# Editing a nanobody against a bacterial DUF433 domain-containing protein

Target, a DUF433 domain-containing protein: MSYQDIITIEPDKRGGKPCIRRMRITVYDVLGWLASGMSYAEILEDFPELTEDDIRACLEFAADREHRLVATVGAA

Starting nanobody binder, numbered sequentially along its chain: EVQLVESGGGLVQPGGSLRLSCAASGFNFDEYEMSWVRQAPGKGLEWVATIDVDGSETDYVDSVKGRFTISRDNAKKSLYLQMNSLRAEDTAVYYCAADKPPSPGNTDTTSYRGQGTLVTVSS

Predicted complex (target, then binder):
């Protein structure tokens, strides 16, 4: 569904970073695991409290935040 | 036993500076991201700043950017907050907080928070 129903921000959790459903697992934790080559199934095995929708919400959150960003790193 | 002990709070005039310290013991300090969180009288908690496990990344709430600097010394198991150009709205109890980032194979998300140190900015 929408990441807005899943992603929460609380000042006393993980440095105020966006977390999944008031847990202490951040969007950036999940993105890092995916980037390291983990599949959805592998992540859900280690973190059975998560769902496929939770992982997808992390991707949607990240994509939405970076949508308007023009990256200059590759042009250097 | 886990302890996080804040110090360095006190009464300071607007425009002044303070340096807060947080001494950690009883856990592997260098595995934890560290934050400062504050609570003004009668208000809820407000996140202030965070520093990554090795000190490579820092982040701040907009209202303190350019005035506050978070740092850590993993050898001394200590966290610091240098607060410059203090304002009345910075008056709060400042808490040191620790969060262990989860990883595959180590899914524990332990967290700790100290007892706080009071900062009062008043003329």
């Amino acid at each position: 569904m929408s990441y807005q129903d899943i992603i929460t921000i609380e000042p006393d959790k993980r440095g105020g970073k966006p977390c999944i459903r008031r847990m202490r697992i951040t969007v950036y934790d999940v993105l890092g695991w995916l980037a390291s080559g983990m599949s959805y199934a592998e992540i859900l095995e280690d973190f059975p409290e998560l769902t496929e929708d939770d992982i997808r919400a992390c991707l949607e959150f990240a994509a939405d935040r970076e949508h308007r960003l023009v990256a200059t790193v590759g042009a250097a | 036993e886990v302890q996080l002990v804040e110090s360095g709070g006190g009464l300071v005039q607007p425009g002044g500076s303070l340096r807060l310290s947080c001494a950690a013991s009883g856990f592997n300090f260098d595995e934890y991201e560290m934050s400062w969180v504050r609570q003004a009288p009668g208000k809820g908690l407000e996140w202030v700043a965070t520093i990554d496990v090795d000190g490579s990344e820092t982040d701040y709430v907009d209202s303190v950017k350019g005035r506050f600097t978070i740092s850590r010394d993993n050898a001394k198991k200590s966290l610091y907050l240098q607060m410059n150009s203090l304002r009345a709205e910075d008056t709060a109890v400042y808490y040191c907080a620790a969060d262990k980032p989860p990883s595959p194979g180590n899914t524990d998300t332990t967290s700790y928070r100290g007892q706080g140190t009071l900062v009062t900015v008043s003329s």

All structures and outcomes here are computed predictions that no measurement has verified.

## Round 1: Pro104 to Met

Pro104, in the binder's CDR3 loop, rests against target Trp33 and Met38. When it becomes Met, contact with the target should weaken. The model finds no reliable placement for the variant. Proline's compact ring may fit this hydrophobic patch better than a long, flexible chain. The starting design remains the parent, the base for the next edit.

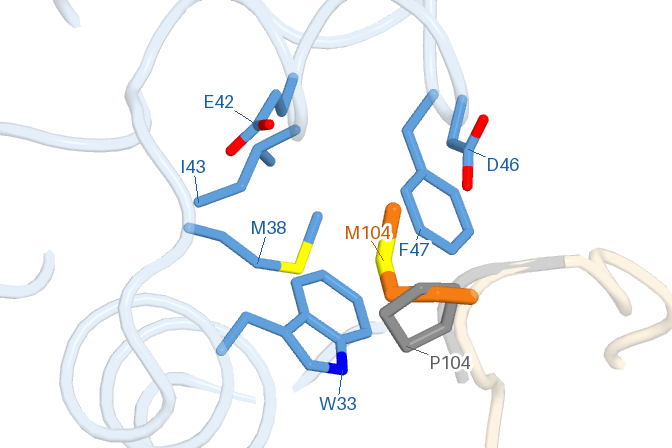
Pro104 to Met, with the old side chain gray, the new one orange, and target residues including Trp33 and Met38 blue. In every panel, a dashed line is a polar contact in that particular model; the text follows the consensus of the predictions, so the two can differ.

## Round 2: Thr110 to Pro

Binder Thr110, also in CDR3, makes no lasting contact with the target. The Pro variant is predicted to gain affinity and becomes the parent. Pro110 makes no lasting contact either, and the backbone of binder Gly105 loses its hydrogen bond to target Asp46, so contacts do not explain the gain. Proline restricts backbone rotation and perhaps holds the loop nearer its bound shape.

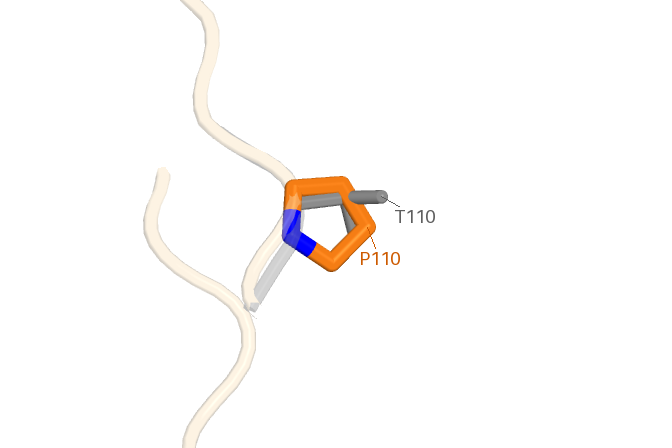
Thr110 to Pro, with no target residue near enough to draw.

## Round 3: Asp99 to Ser

Asp99 in CDR3 forms a salt bridge with target Arg24, lies against target Arg14 and hydrogen-bonds to that residue's backbone. Should Ser be adopted, the target is expected to be held far more weakly. No dependable bound structure emerges. Serine is shorter and uncharged, so it probably cannot engage both arginines. Asp99 stays.

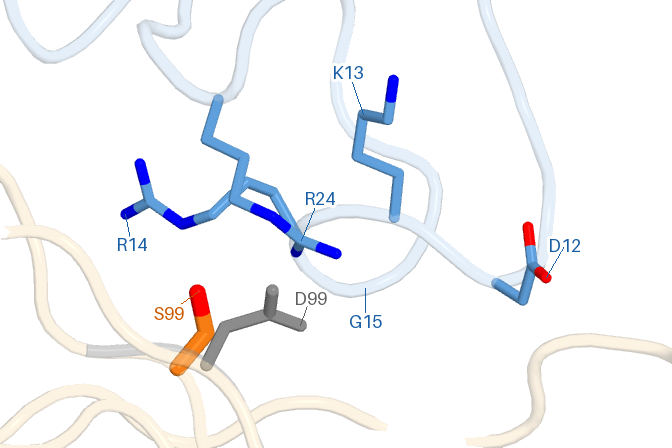
Asp99 to Ser, beside target Arg14 and Arg24.

## Round 4: Pro104 to His

Histidine replaces the CDR3 proline that meets target Trp33 and Met38. Predicted binding after this edit is far worse than the parent's. His104 hydrogen-bonds to target Asp46 but leaves the hydrophobic patch, while binder Pro101 and Ser111 lose their packing against target Arg14 and Arg24, respectively. The polar bond apparently cannot make up for the ring's fit, and Pro104 is kept.

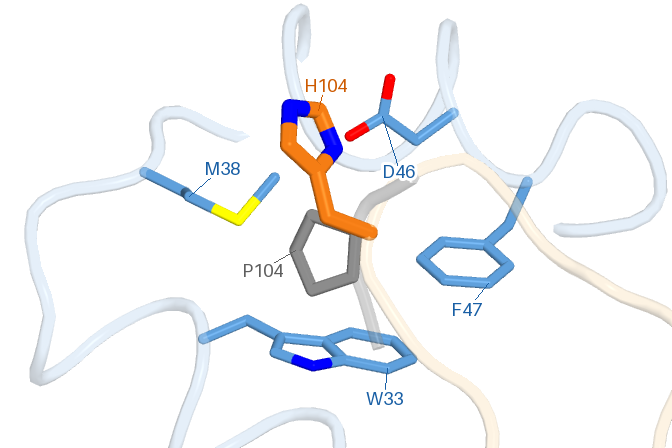
Pro104 to His, near target Trp33, Met38 and Asp46.

## Round 5: Thr107 to Ile

Thr107 in CDR3 sits against target Asp46 and Phe47. The Ile variant is predicted to bind much less strongly and is dropped. Its contacts cannot be assigned with confidence. Isoleucine keeps threonine's branching but trades the hydroxyl for nonpolar bulk, which may fit poorly beside an acidic residue.

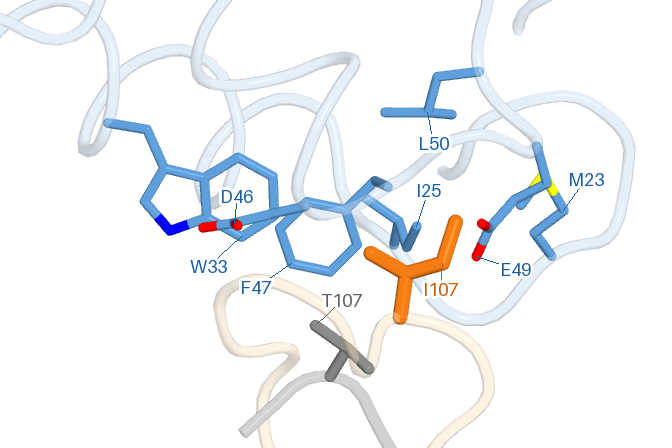
Thr107 to Ile, overlaid on the parent's pose near target Asp46 and Phe47.

## Round 6: Thr107 to Asn

The same binder threonine, next to target Asp46 and Phe47, now becomes Asn. With this edit applied, contact with the target should weaken sharply. The model again settles on no clear arrangement. Since polar and nonpolar replacements both suffer, the site may need threonine's particular combination of small size, branching and hydroxyl. Thr107 stays.

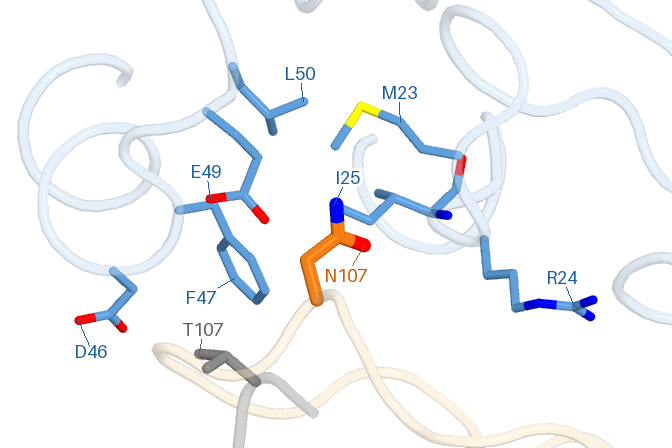
Thr107 to Asn, overlaid on the parent's pose near target Asp46, Phe47 and Glu49.

## Round 7: Asp99 to Gly

This edit removes the CDR3 side chain that engages target Arg14 and Arg24. The Gly variant loses a great deal of predicted affinity and is set aside. Its position on the target is uncertain. Glycine offers no charge to pair with the arginines and may also loosen the loop.

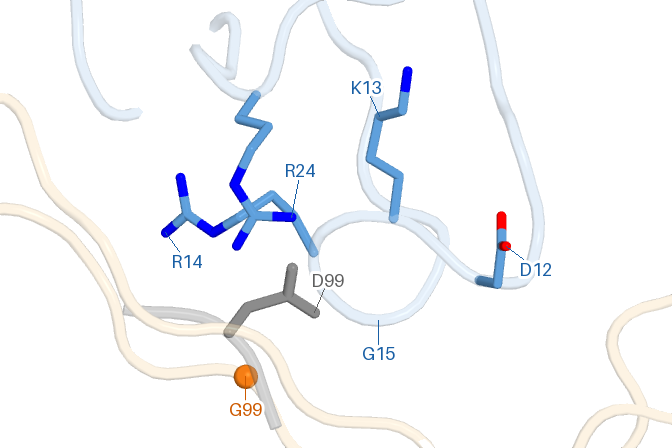
Asp99 to Gly, with target Arg14, Gly15 and Arg24.

## Round 8: Ser103 to Asn

Ser103 in CDR3 only grazes target Trp33 and Phe47. Should Asn take its place, the model expects the target to be held much more weakly, so the parent stands. There is no trustworthy bound structure to explain why. Lying between two binder prolines, this position may need a small residue for the loop to turn.

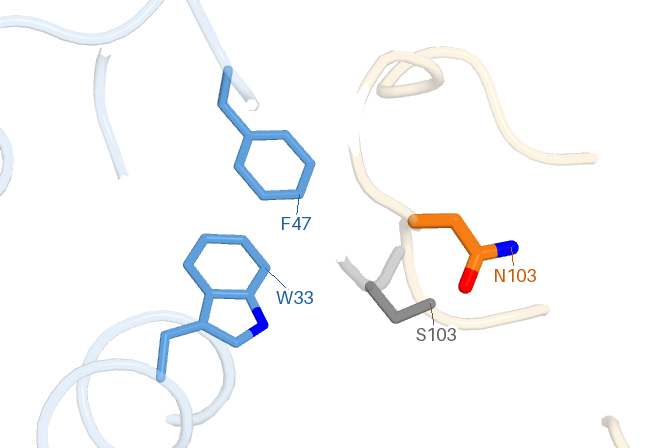
Ser103 to Asn, beside target Trp33 and Phe47.

## Round 9: Ser111 to Arg

In the parent, CDR3 residue Ser111 touches target Arg24 and hydrogen-bonds to it. Computed binding after the change to Arg is far worse than the parent's, and the edit is discarded. The variant cannot be placed reliably, but a long, positive side chain would plausibly crowd and repel the target's arginine.

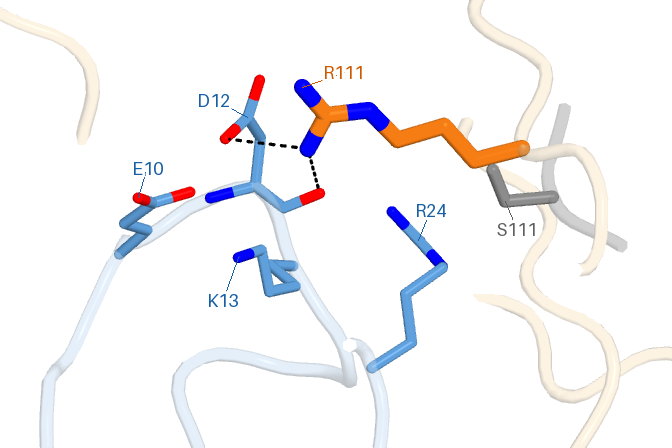
Ser111 to Arg, near target Asp12, Lys13 and Arg24.

## Round 10: Pro101 to Ile

Pro101 in CDR3 leans on target Arg14. The Ile variant probably binds far less strongly, according to the model, which yields no convincing complex. Isoleucine is also nonpolar, so the missing ingredient may be the backbone constraint of proline's ring. Pro101 stays.

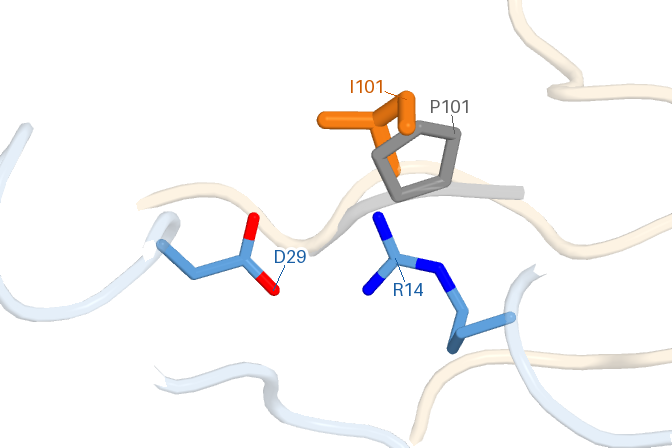
Pro101 to Ile, with target Arg14 and Asp29.

## Round 11: Glu33 to Asp

Glu33, in the binder's CDR1, lies against target Arg14 and forms salt bridges with it and with target Lys17. When it is shortened to Asp, contact with the target should weaken greatly. Binder Asp33 keeps only the bridge to Lys17. The charge is unchanged, which suggests that reaching Arg14 is what matters. Glu33 is retained.

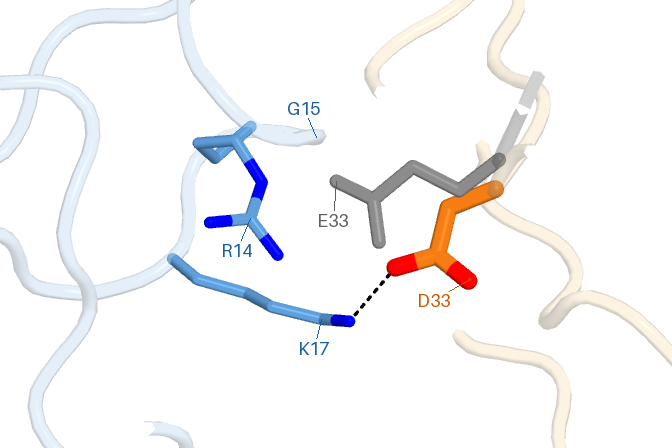
Glu33 to Asp, near target Arg14, Gly15 and Lys17.

## Round 12: Pro101 to Asp

An acid replaces the CDR3 proline that touches target Arg14. The Asp variant is computed to lose much affinity and is not carried forward. Its bound geometry is unresolved. Nearby target Asp29 might repel it, but the similar result with Ile points to loss of the ring as a shared cause.

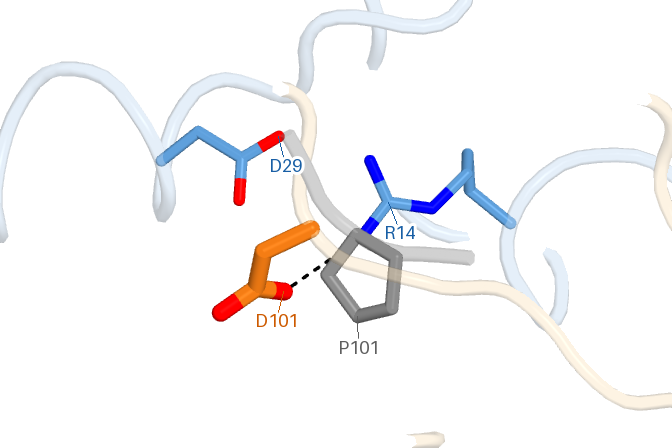
Pro101 to Asp, with target Arg14 and Asp29.

## Round 13: Thr109 to Tyr

Thr109 in CDR3 contacts only target Arg24. Should Tyr be adopted, the target is predicted to be held more tightly, and this variant becomes the parent, with Pro110 carried along.

Tyr109 spreads across target Arg24, Ile25 and Phe47 and hydrogen-bonds to target Glu49. Binder Gly105 regains its backbone bond to target Asp46, while binder Pro101 loses touch with target Arg14. Tyrosine likely suits this mixed surface because its ring covers the nonpolar part while its hydroxyl reaches the acid.

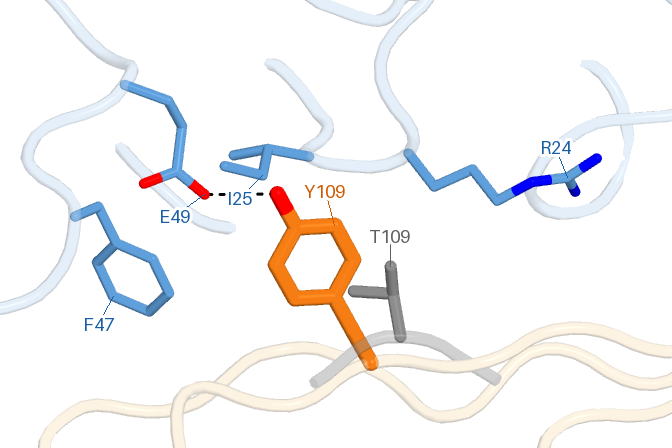
Thr109 to Tyr, among target Arg24, Ile25, Phe47 and Glu49.

## Round 14: Asp99 to Asn

Binder Asp99, which bonds to target Arg24 and the backbone of target Arg14, becomes a neutral amide of similar size. Modelled binding after this edit falls far below the parent's. Asn99 still touches Arg14 but loses the backbone bond, and a hydrogen bond to Arg24 replaces the salt bridge. Binder Tyr109 gains a backbone hydrogen bond to Arg24, and binder Thr50 leaves target Gly15. Shape without charge seems insufficient, so Asp99 stays.

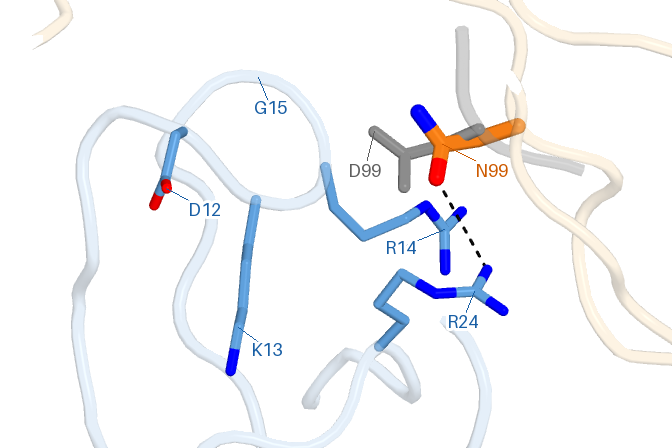
Asp99 to Asn, beside target Arg14, Gly15 and Arg24.

## Round 15: Ser111 to Gly

This edit strips CDR3 residue Ser111, which touches and hydrogen-bonds to target Arg24, of its side chain. The Gly variant is expected to bind more strongly and becomes the parent, keeping Pro110 and Tyr109.

Gly111 hardly brushes Arg24, but binder framework residue Val37 now meets target Pro11 and Asp12, and binder Tyr109 settles against target Glu49. Binder Glu33 loses its salt bridge to target Lys17. Less bulk here may let the binder seat more closely elsewhere, which also fits the result with Arg.

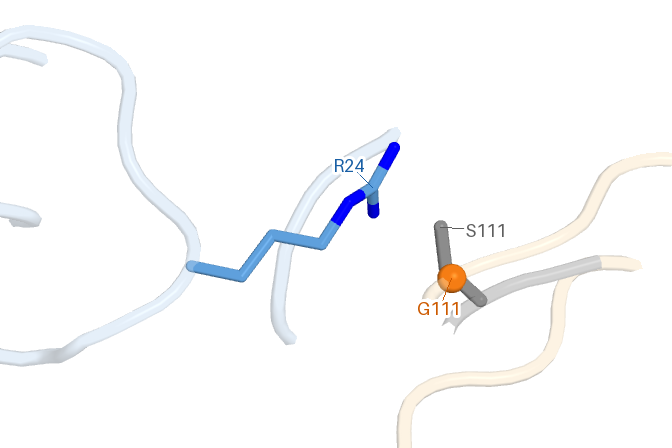
Ser111 to Gly, next to target Arg24.

## Round 16: Tyr109 to Phe

Binder Tyr109 covers target Arg24, Ile25, Phe47 and Glu49, hydrogen-bonding to the last. When the change to Phe removes its hydroxyl, contact with the target should weaken markedly.

Phe109 only skims Arg24. Binder Pro104 shifts from target Trp33 and Met38 to Asp46 and Phe47, binder Thr107 picks up a hydrogen bond to Glu49, and binder Val37 leaves target Pro11. The hydroxyl appears to anchor the ring and, through it, the loop. Tyr109 is kept.

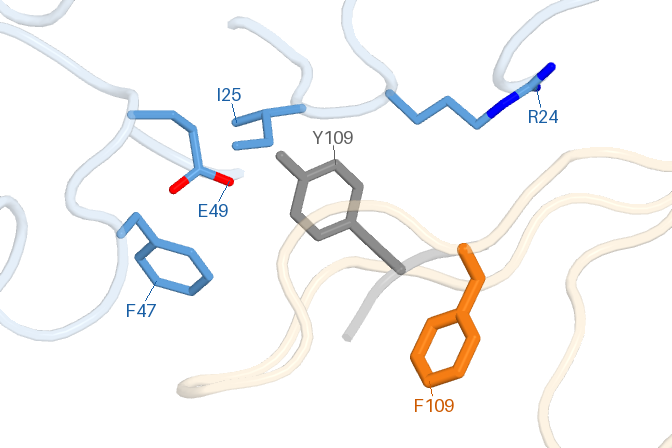
Tyr109 to Phe, among target Arg24, Ile25, Phe47 and Glu49.

## Round 17: Asp99 to Glu

Binder Asp99, engaged with target Arg14 and Arg24, grows by one methylene and keeps its charge. The Glu variant suffers a large predicted loss of affinity and is dropped.

Glu99 touches both arginines and preserves the Arg24 salt bridge, but misses the Arg14 backbone. Binder Glu33 also loses its packing against Arg14, and binder Val37 parts from target Pro11 and Asp12. Together with Ser, Gly and Asn, this suggests that the site needs both aspartate's charge and its length.

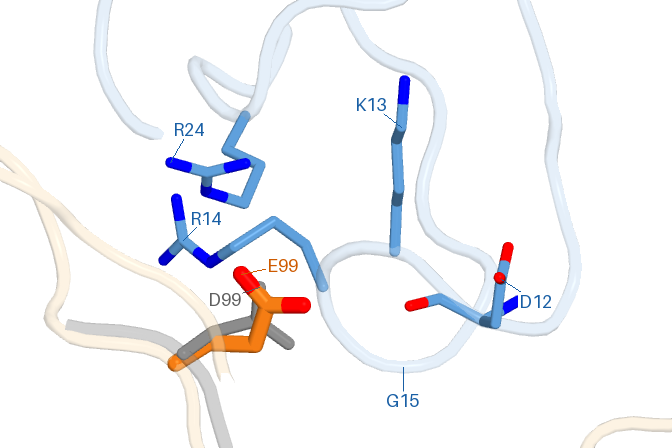
Asp99 to Glu, near target Asp12, Arg14 and Arg24.

## The resulting design: Thr109 to Tyr, Thr110 to Pro and Ser111 to Gly

The best design overall carries these three neighboring CDR3 edits: EVQLVESGGGLVQPGGSLRLSCAASGFNFDEYEMSWVRQAPGKGLEWVATIDVDGSETDYVDSVKGRFTISRDNAKKSLYLQMNSLRAEDTAVYYCAADKPPSPGNTDYPGYRGQGTLVTVSS

It is predicted to bind far better than the starting nanobody, with moderate confidence in the modelled interface.

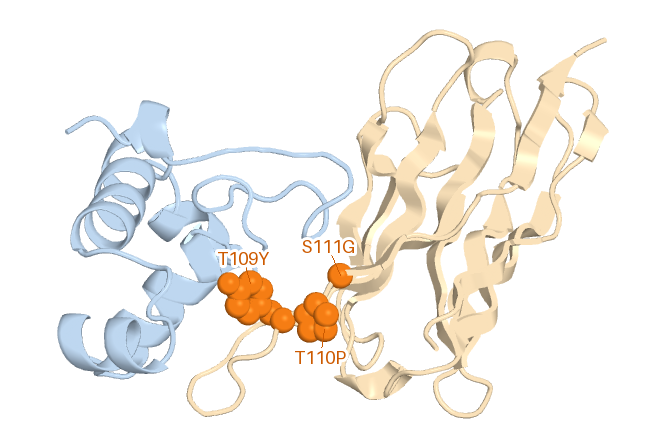
The whole final complex, with the target pale blue, the binder pale orange and the edited positions as orange spheres.

## What this target wants from a binder

At the target's basic loops, the predictions favor acids of particular lengths: binder Glu33 to reach target Arg14, and binder Asp99 to link that residue's backbone with target Arg24. The binder's framework supports them, with Val37, Leu45, Trp47 and Thr50 covering target Pro11, Asp12 and Gly15, and binder Arg113 forming a salt bridge with Asp12.

Around the hydrophobic surface of target Ile25, Trp33, Met38 and Phe47, they favor compact binder residues: Pro102, Ser103, Pro104 and Thr107. Binder position 109 does best with an aromatic ring bearing a hydroxyl for target Glu49. Binder Pro101, Pro110 and Gly111 are preferred despite little direct contact, probably because they shape and seat the loop.

The predictions argue against changing the length of either acid, neutralizing Asp99, replacing Pro101, Pro104 or Thr107, enlarging binder positions 103 or 111, and removing the Tyr109 hydroxyl. Even edits that look conservative can carry a large predicted cost on this surface.